The target was a Dabb family protein from Cytophagales; the sequence used may represent one domain of it. Its binding site combined a helical surface with a neighbouring patch of strand.

Target sequence: MKKNLTLWVVLILTAGFANAQSTTPTRLLRHIVLLTFKEGAPASGIKEVDDSFRNLSVKLKQVKAYETGTVLAEGQSKTITHVYTLGFTSEQDLAGYGASPEHQQHIKIGVSIIERGQAIDYWTTTDPAPSKH

Starting sequence of the 90-residue minibinder: EEEELTEEEEERFRRKYDLEIEYIVEHFPDDDEDFKEALYNMLLMIKMMGYGPEYMDLIARFFLEYIKENGKDELIEPVEEVVEEFEEEQ

Predicted structure:
């Protein structure tokens, strides 16, 4: 006698499921660039670097998040440091960004006025945000 | 003068750049000049990020390792030429 081989078709009946807005954090690969400009760097040159980063963030679809700012002054420092924070969804996308022809043109723009740079890469945490209101 | 990297320092640096190295070797056009320009610009960027000359040598070694492991031996001489050019211009 053949055994009852019941094939269950999984019917996904989601009746009553509201369209909940997902608050699950999306993991991002953050690429943070700190650029310290030489003392006396012209404001127009610094703006050109800022504009170039913004242009990359718009042109390259790999860039999923972008923000920028100026590091708050510390003591009597005479140099300006800007922070450029980019987000990617994979390491391959970050590598493609770094190697892209657009990025190659970008790195030339600030060469004469940049004293030093630093880049920091990390994956964001998946811990849930506090729900306190 | 500090001229040697620990194995840990080398592996962190490899992990940071290995995918970009792979991308440059695999996706730049067949023209040796475009490959050499991409490599030169990568060296320039790494120098601007504060890495010393020992890291320039390390990048060159990583390129040659990937190239040899993946049967791209026609790129060996281009890598050596770019590194020499970069060192002369710095």

The binder's first helix lay along target Glu91 to Ala99, and binder Lys16 formed a salt bridge with target Asp121. Its second helix ran past target Gln104, Ile107 and Lys108 to the strand at Gly117 and Gln118. All structures were predicted, and the binding outcomes were computed from them, not measured. A script chose the mutations, all in the binder, and each variant was built from and compared with the best design so far.

## Step 1: positions 27 and 28

With His27→Phe and Phe28→Tyr, predicted binding was greatly improved. His27, in the first helix, had made no consistent contact, whereas Phe27 rested against target Ala99. In the following loop, Phe28 had lain against target Gln104; Tyr28 instead hydrogen-bonded to the Ala99 backbone. Binder Tyr23 left Ala99 and gained target Gln92 and Ala95. Covering a small nonpolar side chain while satisfying its backbone plausibly helped, although neither mutation was tested alone. Both were carried forward.

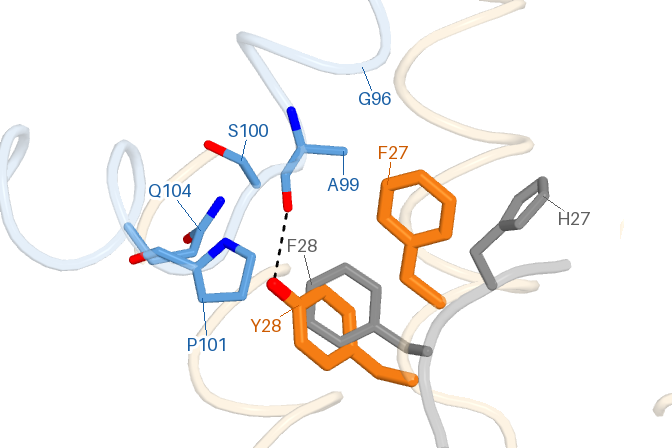
His27→Phe and Phe28→Tyr near target Ala99, Pro101 and Gln104, with old side chains gray, new ones orange and target residues blue. Throughout, dashed lines are the polar contacts of just the one model drawn; the discussion ignores those that don't recur across predictions.

## Step 2: positions 23 and 49

Tyr23→Asn and Met49→Trp left predicted binding essentially unchanged. Tyr23 had covered target Gln92, Ala95 and Gly96, but the smaller Asn only grazed that helix. At the end of the binder's second helix, Trp49 kept methionine's contacts with target Gly117 and Gln118 and added Val33, Leu35 and Ala119. A nonpolar gain there may have offset the loss at 23. Neither mutation was kept.

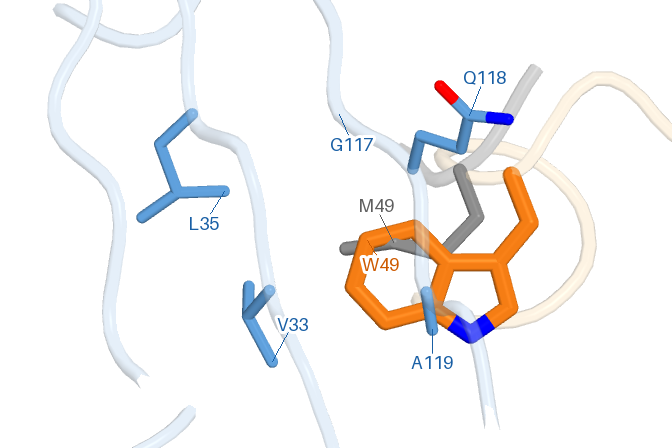
Met49→Trp beside target Val33, Leu35 and Gly117 to Ala119.

## Step 3: positions 24 and 38

Predicted binding was sharply reduced by Ile24→Leu and Ala38→Arg. Leu24 lacked isoleucine's contact with target Ala99, which binder Phe27 also lost. Arg38, in the second helix, touched target Gln104 as alanine had, without gaining a salt bridge. The altered branching at 24 or the bulk at 38 may have disturbed the fit, and the pair was discarded.

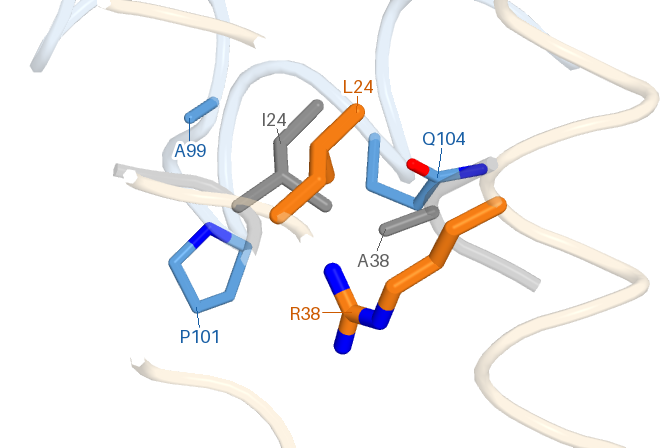
Ile24→Leu and Ala38→Arg near target Ala99, Pro101 and Gln104.

## Step 4: positions 27 and 48

The combination of Phe27→Tyr and Met48→Gln reduced predicted binding. The ring at 27 moved from target Ala99 to Pro101. Gln48 retained the backbone-to-backbone hydrogen bond with target Gly117, which requires no particular side chain. Its polar amide may, however, have suited the nearby target Ile107, Val111 and Ile114 less well than methionine did.

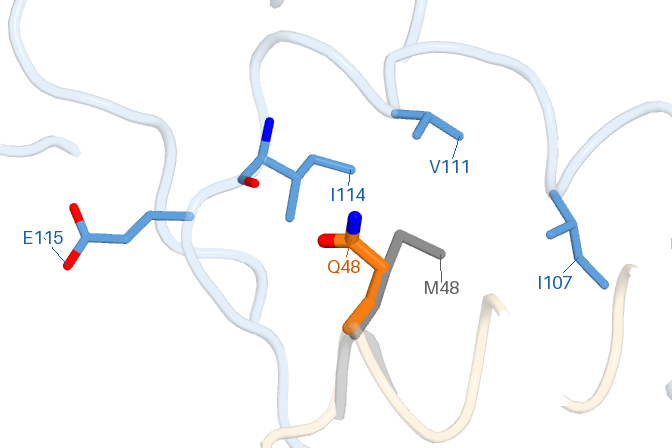
Met48→Gln near target Ile107, Val111 and Ile114.

## Step 5: positions 20 and 28

After Glu20→Met and Tyr28→Ser, predicted binding was severely reduced. The variant could not be placed reliably on the target, so its contacts were unknown. Glu20, in the first helix, had lain across target Ala95, Gly98 and Ala99. Serine was probably too short to replace tyrosine's hydrogen bond to Ala99, but either mutation could have been responsible.

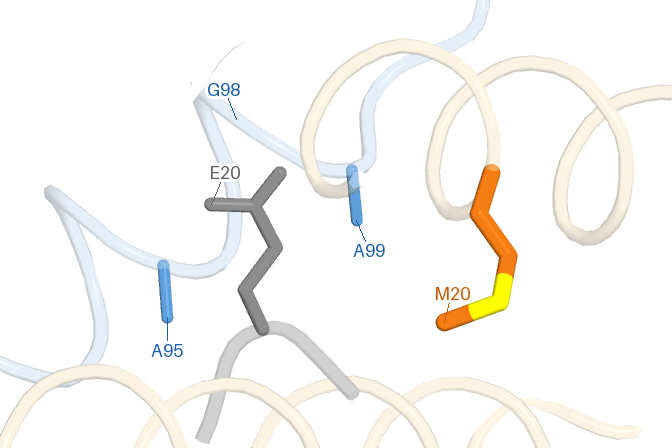
Glu20→Met near target Ala95, Gly98 and Ala99, with the variant laid onto the earlier design's pose.

## Step 6: positions 23 and 27

Tyr23→Phe together with Phe27→Asn gave reduced predicted binding. Phe23 preserved tyrosine's contacts and also reached target Ala99, whereas Asn27 made no lasting contact. Losing the ring at 27 seemed the likelier cause, since a short polar side chain offers little cover for alanine's methyl group.

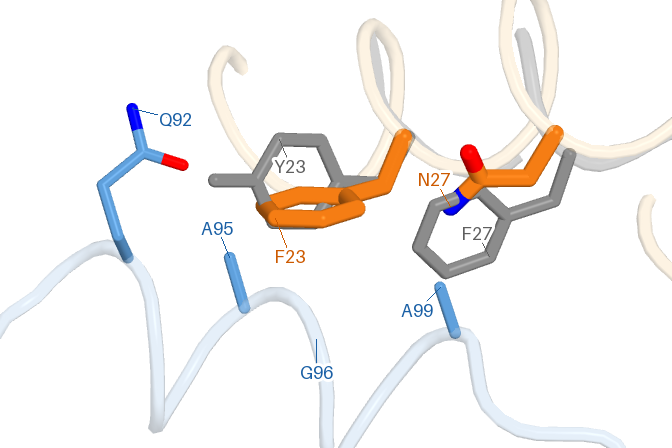
Tyr23→Phe and Phe27→Asn near target Gln92, Ala95, Gly96 and Ala99.

## Step 7: positions 20 and 23

Predicted binding was also reduced with Glu20→Arg and Tyr23→His. Arg20 reversed the charge and kept only target Gly98, giving up Ala95 and Ala99. His23 maintained tyrosine's contacts and added a hydrogen bond to target Gln92. That bond may have been worth little on a surface where water competes for polar groups.

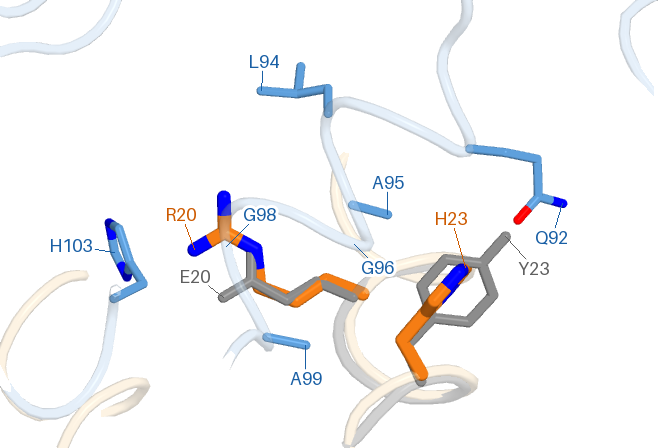
Glu20→Arg and Tyr23→His along the target helix from Gln92 to Ala99.

## Step 8: positions 41 and 49

Asn41→Trp and Met49→Phe produced a large reduction in predicted binding. No dependable binding arrangement emerged. Asn41, in the second helix, had hydrogen-bonded to target Gln104, including its backbone, and touched Ile107. Because an even larger ring had been accommodated at 49 in step 2, crowding by Trp41 was the more plausible explanation.

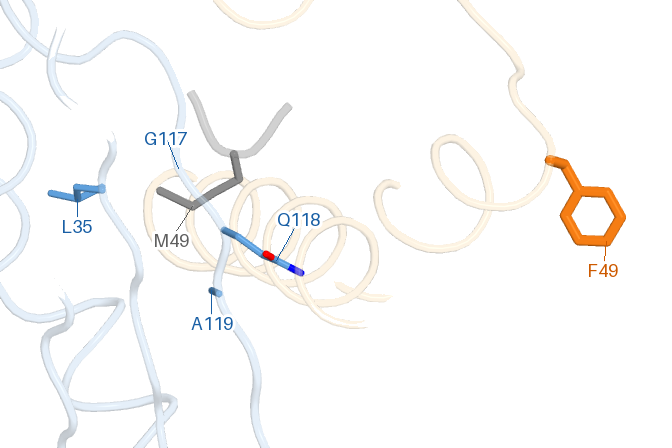
Met49→Phe near target Leu35 and Gly117 to Ala119, with the variant laid onto the earlier design's pose.

## Step 9: positions 20 and 50

With Glu20→Phe and Gly50→Met, predicted binding was strongly reduced. Phe20 reached target Leu94 but left Ala99, as did binder Ile24 and Phe27, suggesting that the ring displaced the first helix. Met50 merely brushed target Gly117, as glycine had. It may also have strained the loop after the second helix, since glycine permits backbone angles that other residues disfavor.

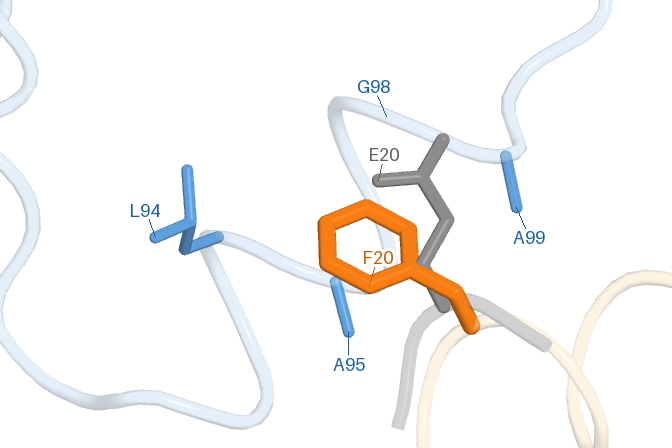
Glu20→Phe beside target Leu94, Ala95, Gly98 and Ala99.

## Step 10: positions 23 and 28

A large reduction in predicted binding followed Tyr23→Phe and Tyr28→His. Phe23 matched tyrosine's contacts, but His28 lost the hydrogen bond to target Ala99 and found no other partner. Binder Phe27, Ala38 and Asn41 also lost packing contacts. This suggested that tyrosine's longer reach at 28 helped to seat both helices.

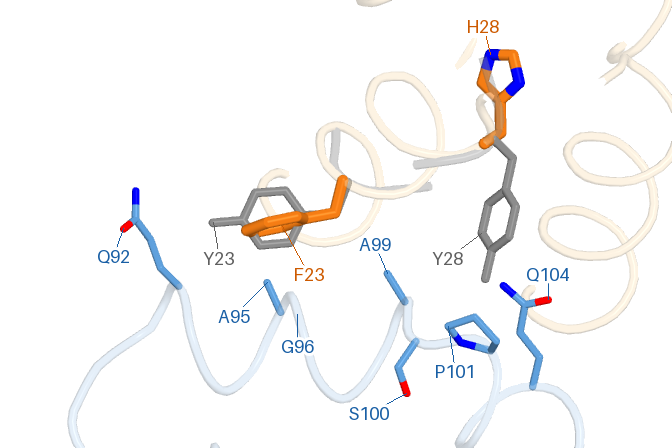
Tyr23→Phe and Tyr28→His near target Gln92, Ala95, Ala99 and Gln104.

## Step 11: positions 20 and 37

Glu20→Lys and Glu37→Asp reduced predicted binding. Like arginine, Lys20 touched only target Gly98. In the second helix, Asp37 kept the salt bridge to target Lys108 but no longer lay against that residue, consistent with its shorter side chain. Either loss of packing could have contributed.

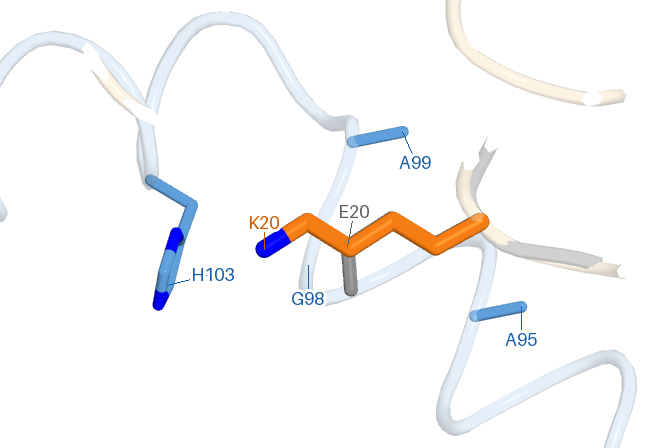
Glu20→Lys near target Ala95, Gly98, Ala99 and His103.

## Step 12: positions 24 and 49

For Ile24→Phe with Met49→Gln, predicted binding was greatly reduced. Phe24 kept target Ala99 and added Gln104, although binder Glu20 lost Ala99. Gln49 touched target Gly117 and Gln118, as methionine had. These contacts did not explain so large a drop; crowding at 24 and added polarity at 49 were both possible causes.

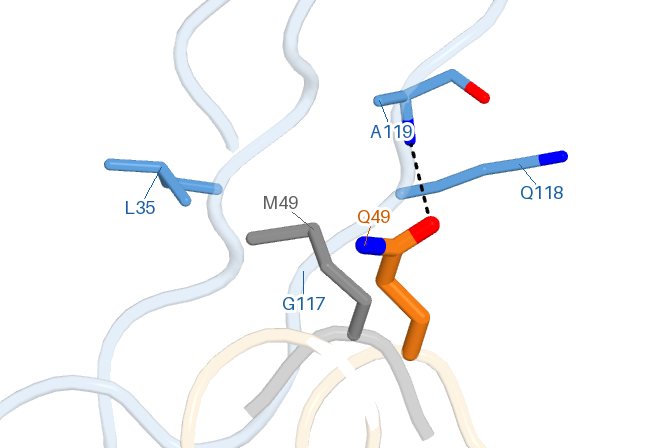
Met49→Gln near target Leu35 and Gly117 to Ala119.

## Step 13: positions 16 and 41

Predicted binding was heavily reduced when Lys16→Glu was combined with Asn41→Phe. Glu16 lost the salt bridge to target Asp121, replacing a complementary charge with a like one. Phe41 leaned against target Gln104 and Lys108 but lacked asparagine's hydrogen bonds and its Ile107 contact. Binder Tyr23 and Phe27 lost contacts too, suggesting a wider shift.

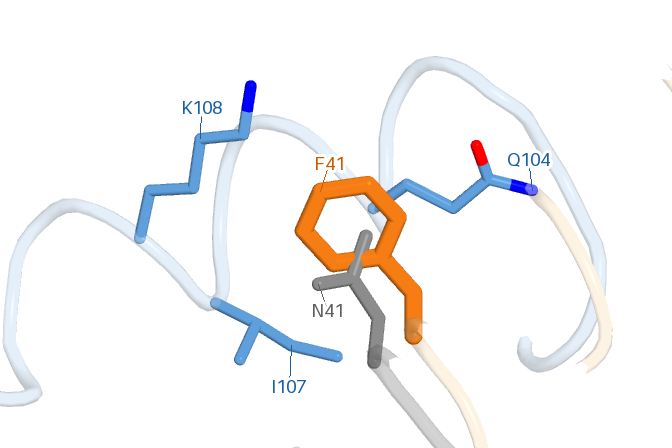
Asn41→Phe beside target Gln104, Ile107 and Lys108.

## Step 14: positions 20 and 49

Glu20→Val and Met49→His left predicted binding much reduced. The short Val20 touched only target Ala95, and binder Ala38 lost target Gln104. His49 retained target Gly117 and Gln118 but, like glutamine, may have been too polar for a patch bordered by target Leu35 and Ala119.

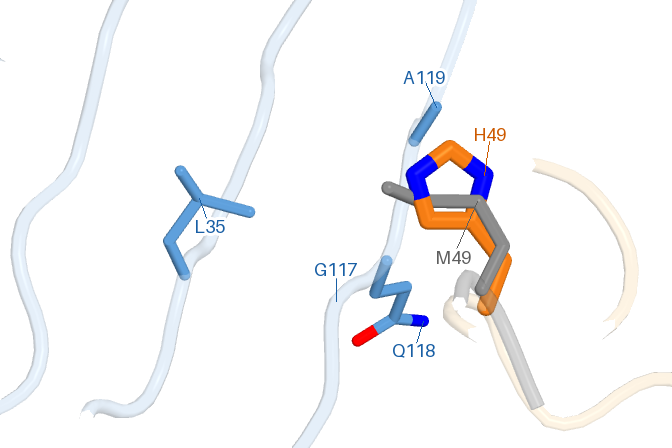
Met49→His near target Leu35 and Gly117 to Ala119.

## Step 15: positions 20 and 27

Pairing Glu20→Lys with Phe27→Gln greatly reduced predicted binding. Lys20 again reached only target Gly98. Gln27 touched target Pro101 and hydrogen-bonded to the Ala99 backbone, while binder Tyr28 lost its own bond there. The amide thus appeared to displace an existing interaction while sacrificing phenylalanine's nonpolar cover. The best design so far remained that of step 1.

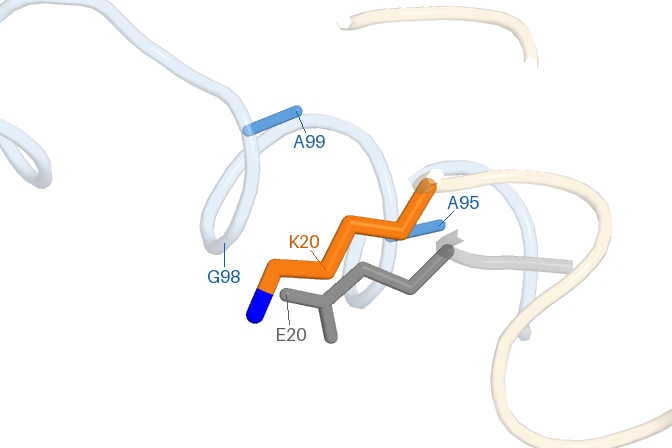
Glu20→Lys near target Ala95, Gly98 and Ala99.

## Step 16: positions 48 and 49

With Met48→Ile and Met49→Leu, predicted binding was improved. Ile48 preserved the backbone hydrogen bond to target Gly117, and Leu49 added Ala119 to methionine's contacts with Gly117 and Gln118. Branched nonpolar side chains are less flexible than methionine and may have fitted this patch at a lower cost in lost motion. Their separate contributions were unresolved, and both were carried forward.

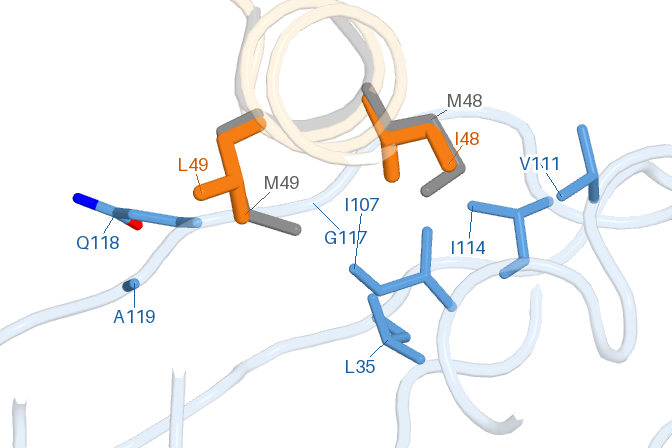
Met48→Ile and Met49→Leu near target Leu35, Val111, Ile114 and Gly117 to Ala119.

## Step 17: positions 41 and 78

Predicted binding stayed about the same after Asn41→Val and Pro78→Val. Val41 gave up the hydrogen bonds to target Gln104 but nestled against Gln104, Ile107 and Lys108. Binder Tyr28 gained a hydrogen bond to Gln104 and a contact with Pro101, possibly compensating. Position 78, in the fourth helix, stayed clear of the target with either residue. Neither mutation was kept.

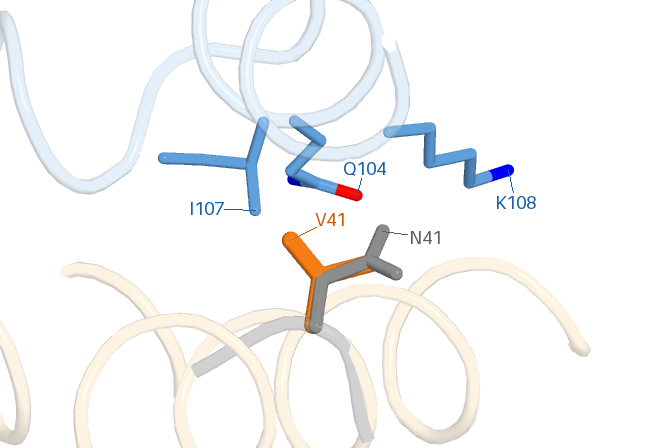
Asn41→Val beside target Gln104, Ile107 and Lys108.

## The final design

The best design overall came from step 16 and carried His27→Phe, Phe28→Tyr, Met48→Ile and Met49→Leu. Its predicted binding was greatly improved over the start, and its interface was modelled with confidence.

Final sequence: EEEELTEEEEERFRRKYDLEIEYIVEFYPDDDEDFKEALYNMLLMIKILGYGPEYMDLIARFFLEYIKENGKDELIEPVEEVVEEFEEEQ

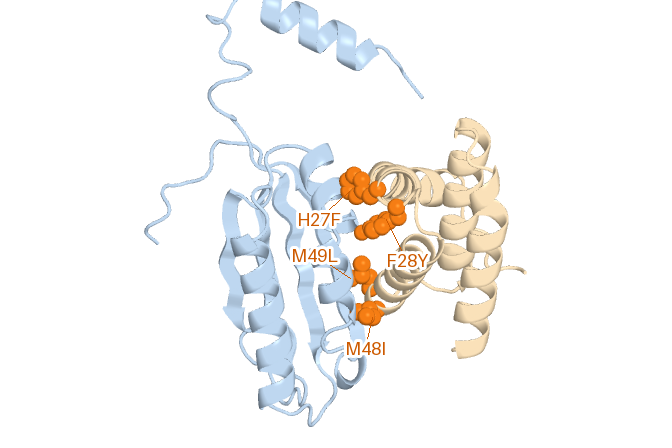
The final complex, with the target pale blue, the binder pale orange and side chains that differ from the start as orange spheres.

Because mutations came in pairs, preferences at single positions remained inferences. The predictions favored close cover of the small target residues from Ala95 to Ala99 by binder Glu20, a ring at 23, Ile24 and Phe27, with Tyr28 hydrogen-bonding to the Ala99 backbone. Charges were matched by binder Arg15, Lys16 and Glu37, paired with target Glu91, Asp121 and Lys108, respectively.

Along the second helix, the predictions favored a compact residue at 41, either Asn or Val, facing target Gln104. Binder Leu44 and Met45 covered target Val111 and Ile107. At the strand, nonpolar Ile48 and Leu49 were preferred, with the backbone bond to Gly117 intact. The changes to avoid, each seen only in variants with reduced predicted binding, were replacing Glu20, Ile24 or Tyr28, reversing the charge at 16, placing a large ring at 41, and introducing polar side chains at 27, 48 or 49.